# Reshaping a minibinder against a CdiI immunity protein

A methionine projects from a surface loop of the target, a CdiI immunity protein domain-containing protein from Mesorhizobium. It marks one side of a site that also includes an acidic helix and a second loop. Our starting binder has 78 residues in three helices. Every structure and binding outcome here is computed, not measured.

Target sequence: MTDNTGGAGTPKVAERPISDILLNQRYRNHLIGYFEWVSSHEEQRKYQAAVPNVRIPHEAFNQWGDYASDEVLEHYAEPVFSIDEQQALRDYRTVLNRVSDDTPKMLPPLEQVIGTEPWERLRRAAARALEVFMRRGPFDWEVEQFPAV

Starting binder: GLGERLLEYLEYQFEEIAEEFEKTDDKEELENLLKAVEFMIKKIKKAAKNNPDLREELEIILEKFKALRIKVIRKLRR

Folding the sequences together gives this model.
Amino acid sequence: MTDNTGGAGTPKVAERPISDILLNQRYRNHLIGYFEWVSSHEEQRKYQAAVPNVRIPHEAFNQWGDYASDEVLEHYAEPVFSIDEQQALRDYRTVLNRVSDDTPKMLPPLEQVIGTEPWERLRRAAARALEVFMRRGPFDWEVEQFPAV
Amino acid sequence: GLGERLLEYLEYQFEEIAEEFEKTDDKEELENLLKAVEFMIKKIKKAAKNNPDLREELEIILEKFKALRIKVIRKLRR
């Protein structure tokens, strides 16, 4: 589900290397999609239904590791990530790390985690981060919105 | 940390899917297992790119899923 939010534009043949700005725009869009599904029980269930034999709750940690590892977060900067957005990522990371400490390493199936206190803390934290990011919303997948400044 | 959590999850997920594969000849269930195996392969490849320190361990589990994928496809073709 989260990957579907990023696939809206028609791909264009690029004649030059993809810039760091455009790559960061795409990572930012992926993080919006991530927060959209983590913050919503309905989206969580849709994701689980698409891959019935996968433990989707683990994707909350796996996708964070893919898009927002500690090293990567240090490189997210203006103009693609606003100061408030950068802070929202750090605030969310604090909650995610505590939820990781408060949950078994092998998470149960989705319907068993929904409604548990640690999972609902994570869901609410994702909703708060999403609210910050949606002030500017997603950026174009294929066109730089912040040419060299 | 999160890297060890990821590796433990991947091994557990492999064992769950492999166990279900051995239990079923139902076509719909096998198609769901194939979706799961292909999902996991895609995720492990991405994790290996994003976690160089874990690449060797992730590649070991990746090969296990690729082998399972072959078995699932063969059973589907019966």

On the binder's first helix, Y9 and Y12 rest against that methionine, target M106, while R5 and Q13 hydrogen-bond to the target's backbone. The second helix sets F39 against target Y47, V51 and V54, and points lysines toward target E59 and D66. Each variant is built on and compared with the current lead, initially this design.

## L6V, I17V and K42L

On helix 1, L6 grazes target N62 and I17 grazes target N53; K42, on helix 2, has no stable partner. Predicted affinity decreases sharply. V6 packs against target N62, while the other positions change little, so the contacts do not explain the loss. Valine's low helix propensity may contribute.

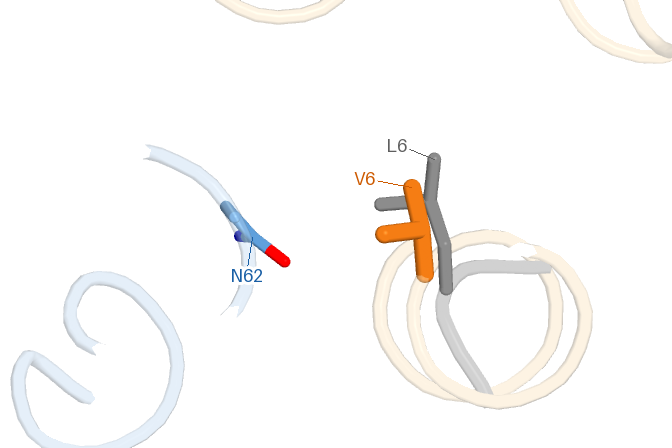
L6V beside target N62, with the old side chain gray, the new one orange and target residues blue. In every panel, a dashed line is a polar contact in that particular model; the text goes by what most predictions agree on, which may be fewer bonds.

## Q13E and K35L

Binder Q13 hydrogen-bonds to the backbone of target N53 and R55, and K35 brushes target A50 and V51. The variant ranks far lower and cannot be placed reliably. Glutamate lacks glutamine's hydrogen-bond donor, a plausible cause, although K35L is not tested alone.

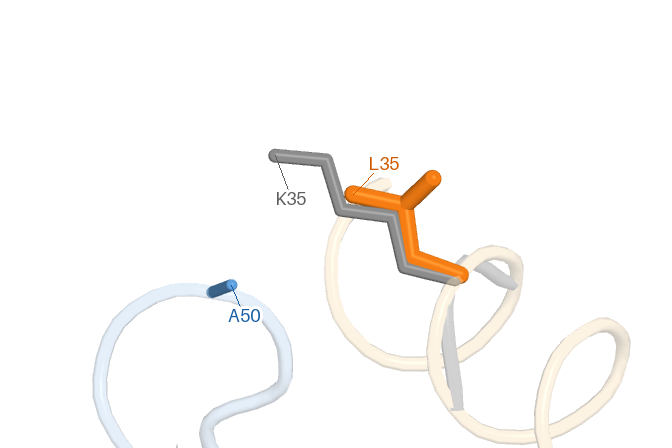
K35L near target A50, overlaid on the lead's pose.

## Y9W, L33I and A36G

Binder Y9 lies against target H58 and M106, while L33 and A36 on helix 2 touch target N53. Computed binding is essentially unchanged, and the lead stays. W9 keeps both partners and adds target N62, the I33 backbone bonds to target N53, and G36 makes only slight contact. Gains and losses may cancel.

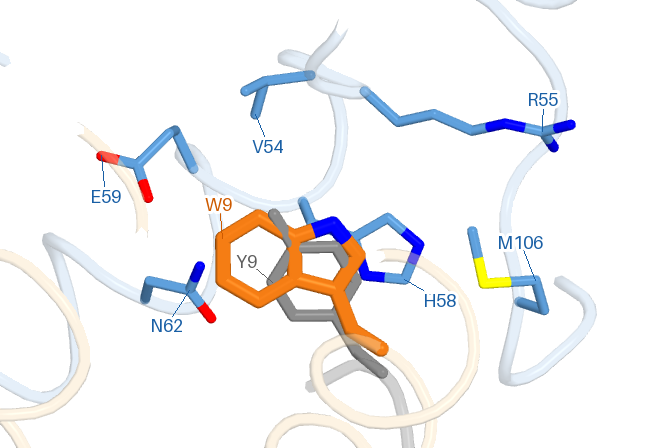
Y9W among target H58, N62 and M106.

## R5V, Y12Q and Q13Y

Binder R5 hydrogen-bonds to target S100, T103 and P104, Y12 covers target M106, and Q13 holds the opposite loop. The predicted effect is strongly negative, with no dependable binding pose. Disturbing both polar anchors of helix 1 along with an aromatic contact probably removes too much.

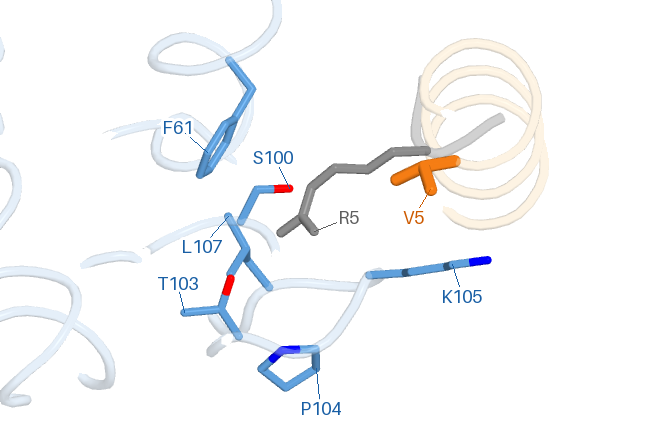
R5V near target S100, T103 and P104, overlaid on the lead's pose.

## E8H and Y9F

On helix 1, E8 forms a salt bridge with target K105, and Y9 contacts target H58 and M106. Predicted affinity increases, and this variant becomes the current lead.

H8 now lies against target K105 and M106, while F9 retains the tyrosine's partners. Binder L2 and R5 gain packing against target F61, and R5 adds a bond to the backbone of target T103. A less polar face may let the helix settle more closely, though neither substitution can be credited alone.

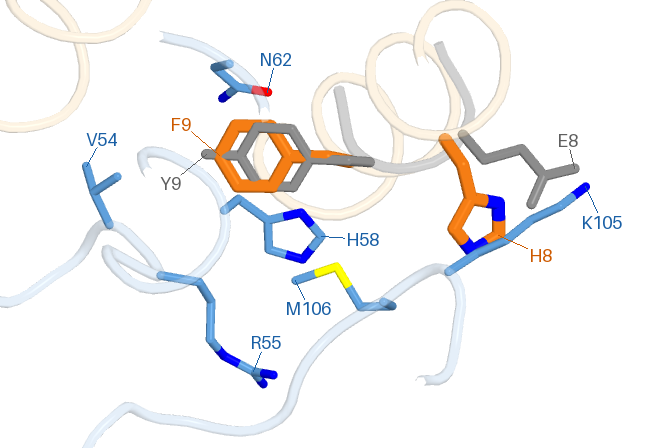
E8H and Y9F with target H58, K105 and M106.

## F9L, Y12F and M40I

Binder F9 and Y12 share target M106, and M40 on helix 2 touches target V54. Computed binding goes down steeply, leaving the pose uncertain. Leucine may be a poor replacement for the flat ring at position 9, but the lost hydroxyl or the branched isoleucine could also matter.

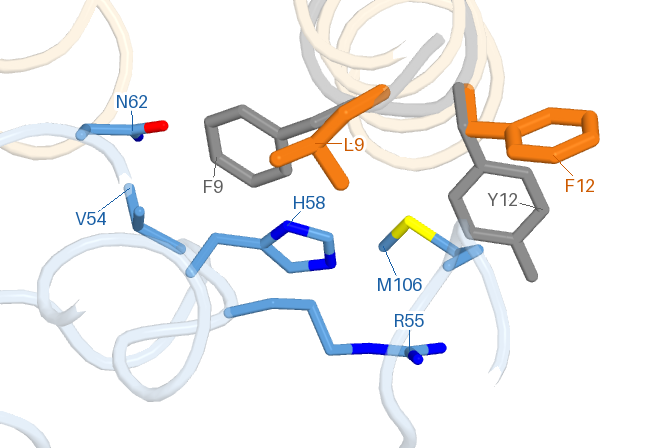
F9L and Y12F near target H58 and M106, overlaid on the lead's pose.

## N50K and N51Y

At the end of helix 2, N50 hydrogen-bonds to target D66; N51, in the following loop, has no lasting contact. The variant ranks about level and is not kept. K50 bonds to the backbone of target D66, and Y51 skims target G65. Binder K46 gains a salt bridge to target D66, perhaps offset by R5 losing its bond to the backbone of target T103.

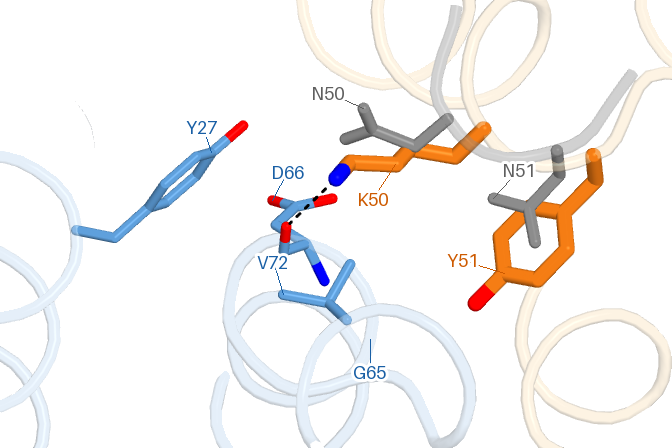
N50K and N51Y beside target G65 and D66.

## L6S, Q13S and K46T

Binder L6 sits near target N62, Q13 bonds to the target's loop backbone, and K46 reaches target D66 and Y67. These substitutions are expected to reduce affinity greatly. S6 gains a hydrogen bond to target N62, but S13 loses the loop, T46 only brushes its partners, and R5 sheds some contacts. The shorter side chains at 13 and 46 probably cannot span the gap.

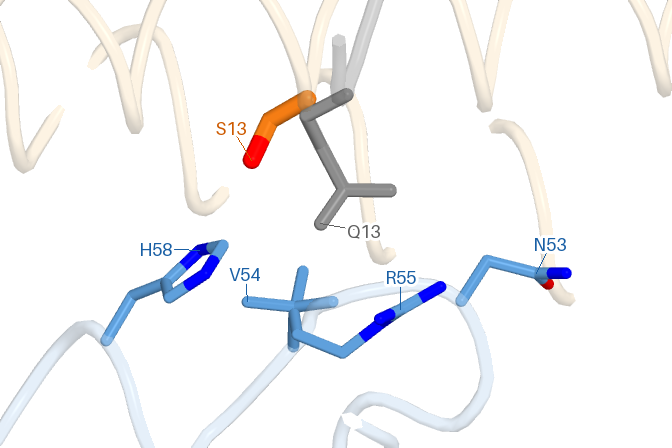
Q13S with target N53, V54, R55 and H58.

## F9L and N32E

Binder F9 rests on target H58 and M106, while N32 lightly meets target P52 and N53. Predicted affinity falls markedly, and no reliable pose emerges. A second loss involving F9L strengthens the case for an aromatic ring, although the added charge at 32 could share the blame.

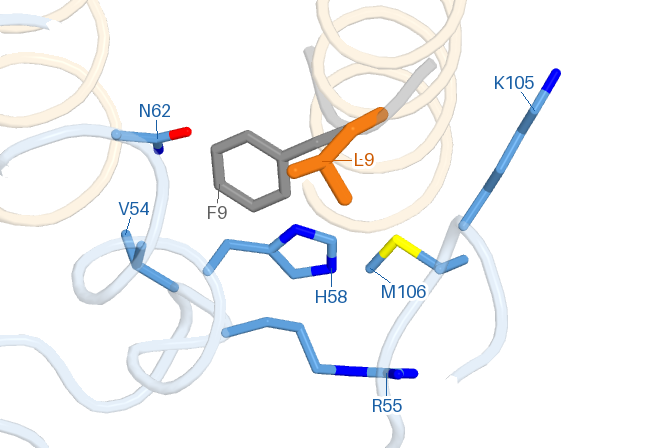
F9L near target H58 and M106, overlaid on the lead's pose.

## K42N and K43Y

On helix 2, K42 makes no persistent contact, whereas K43 forms salt bridges with target E59 and D66. This variant ranks much lower, without a trustworthy placement. A bulky, neutral tyrosine cannot pair charges with those carboxylates, which likely accounts for some of the drop.

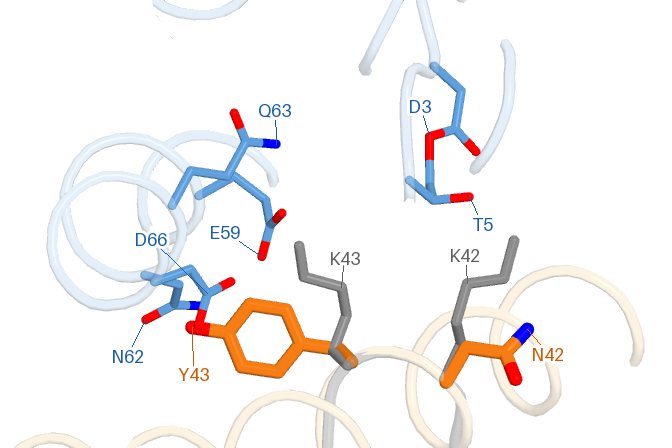
K42N and K43Y near target E59 and D66, overlaid on the lead's pose.

## R5K and K46R

Binder R5 hydrogen-bonds along the target stretch from S100 to K105, and K46 contacts target D66 and Y67. The predicted effect is neutral, so the lead is retained. K5 preserves much of the backbone bonding and adds packing with target L107, while R46 keeps the same partners. Binder H8 loses target M106. Either long, positive side chain appears acceptable at both positions.

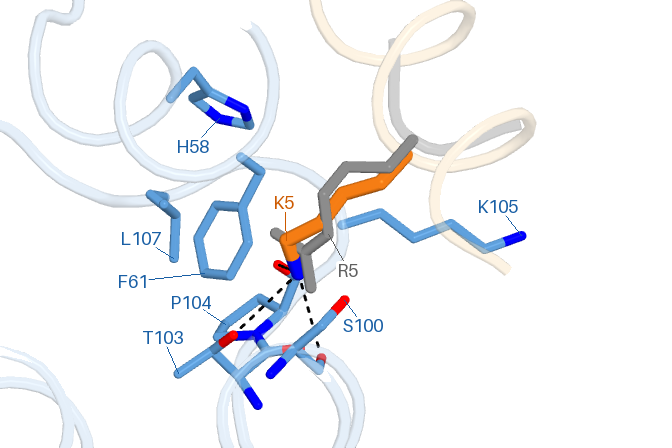
R5K among target F61, S100, T103, P104 and L107.

## E4D, K42R and K43A

Binder E4 grazes target K105, K42 lacks a regular partner, and K43 pairs with target E59 and D66. Computed binding drops heavily, and the pose is unresolved. Two substitutions conserve charge at peripheral positions, making removal of the K43 salt bridges the likeliest cause.

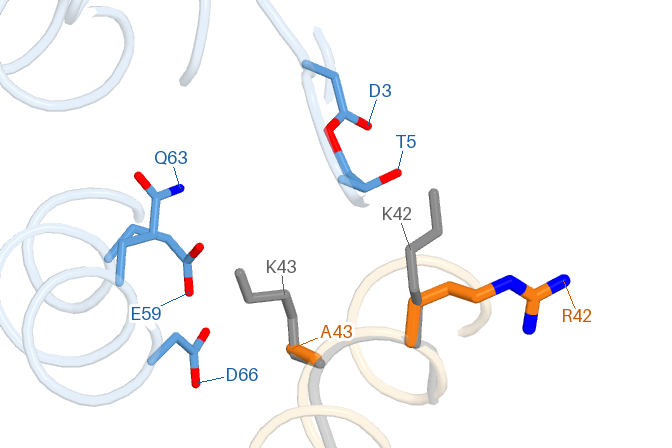
K42R and K43A near target E59 and D66, overlaid on the lead's pose.

## F9Y, K43R and K46I

Binder F9 touches target H58 and M106, K43 bridges the target's acidic pair, and K46 hydrogen-bonds to target Y67. The variant ranks lower. Y9 adds contact with target N62 and R43 keeps both salt bridges, but I46 only packs against target D66. Losing the polar tip at 46 or restoring the hydroxyl at 9 could be responsible.

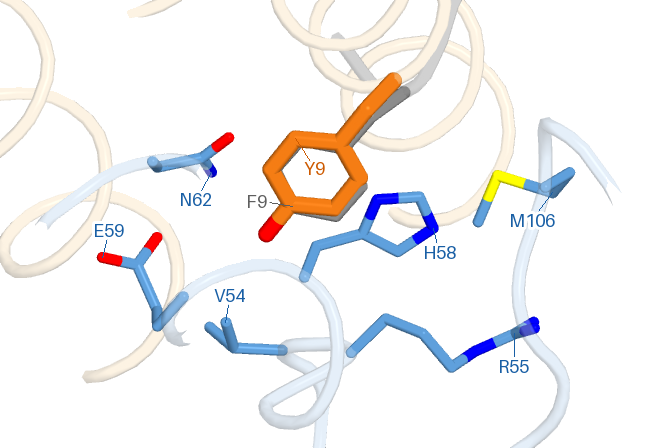
F9Y among target H58, N62 and M106.

## R5Q, F9Y and F39H

Binder R5 and F9 engage the target loop carrying M106, and F39 nestles against target Y47, V51, V54 and E59. Predicted affinity decreases steeply, with no convincing pose. Plausible costs include the missing charge at 5 and a smaller, more polar ring against a largely hydrophobic patch.

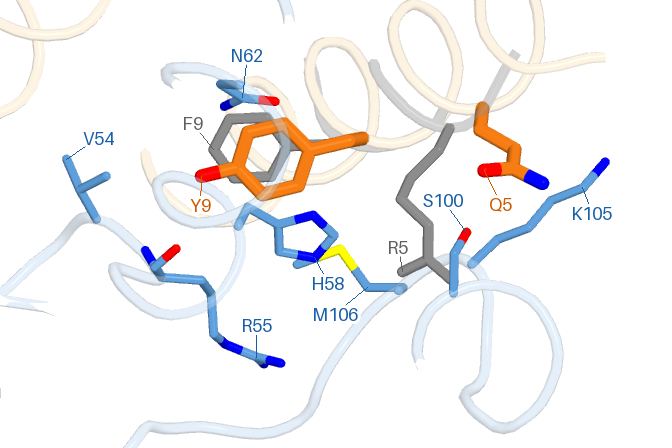
R5Q and F9Y near target H58, S100 and M106, overlaid on the lead's pose.

## L2P, E16Y and A36E

Binder L2 leans on target F61 and L96, E16 forms a salt bridge with target R55, and A36 meets target N53. The predicted effect is large and negative, and the binder's position becomes uncertain. Proline may distort the start of helix 1, tyrosine cannot keep the salt bridge, and glutamate may crowd the target loop.

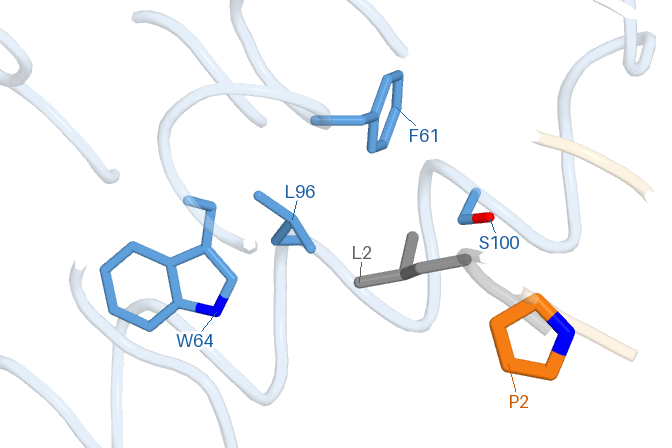
L2P near target F61 and L96, overlaid on the lead's pose.

## K43R, I70E and R74E

Binder K43 pairs with target E59 and D66, while I70 and R74 on helix 3 make no sustained contact. Computed binding goes up, and all three substitutions enter the current lead.

R43 keeps both salt bridges and packs against target N62, and binder F39 gains target I56. Arginine's broad charged group may suit the acidic pair. However, K43R also appears in the lower-ranking variant with F9Y and K46I, so it does not guarantee a gain. E70 and E74 remain off the interface but could help indirectly.

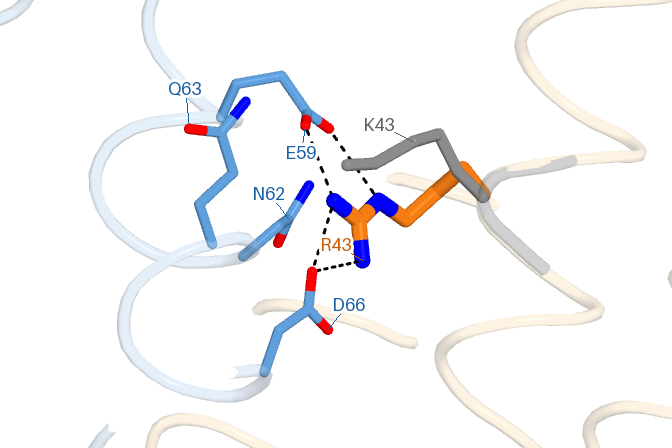
K43R with target E59, N62, Q63 and D66.

## G1S, F21N and N50K

Binder G1 and F21 have no consistent target partners, and N50 hydrogen-bonds to target D66. Predicted affinity stays about the same, and the lead stands. K50 packs against target D66 and bonds to target Y27, while binder K46 picks up a bond to target Y67. This edge of the interface seems to accept alternative polar arrangements.

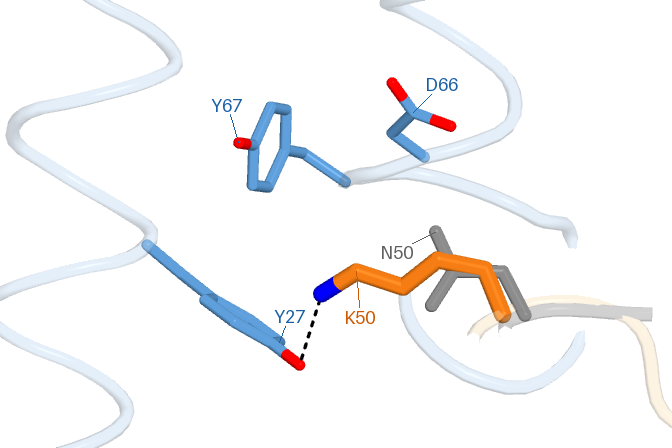
N50K beside target Y27, D66 and Y67.

## The resulting design

The best design carries E8H, Y9F, K43R, I70E and R74E. It ranks far higher than the start, and its interface is predicted with confidence.

Final binder: GLGERLLHFLEYQFEEIAEEFEKTDDKEELENLLKAVEFMIKRIKKAAKNNPDLREELEIILEKFKALREKVIEKLRR

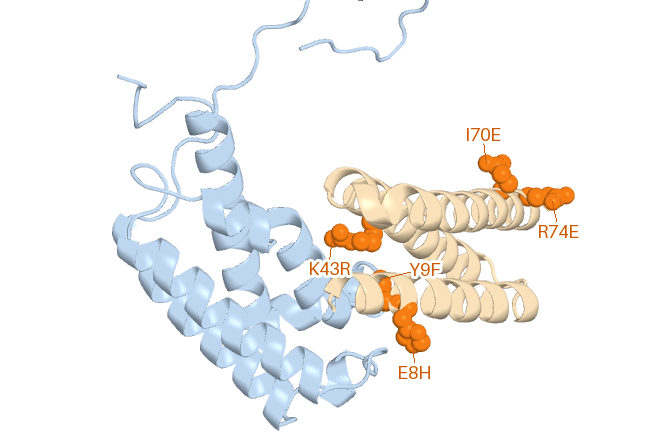
The final complex, with the target pale blue, the binder pale orange and side chains that differ from the start as orange spheres.

## What this target wants

On helix 1, the predictions favor a long, positive side chain at 5 and glutamine at 13, both able to donate hydrogen bonds to the target's backbone. Between them, they favor rings around target M106, with H8, F9 and Y12 in the best design. Binder L2 and E16 add hydrophobic packing and a salt bridge on either side.

On helix 2, they favor phenylalanine at 39 against the target's hydrophobic patch, a positive charge at 43 for target E59 and D66, and lysine or arginine at 46. Position 50 accepts asparagine or lysine.

Variants that shorten or neutralize the polar anchors, put leucine at 9, or introduce proline into helix 1 rank poorly, so these are changes to avoid. Because every variant combines substitutions, each preference remains an inference.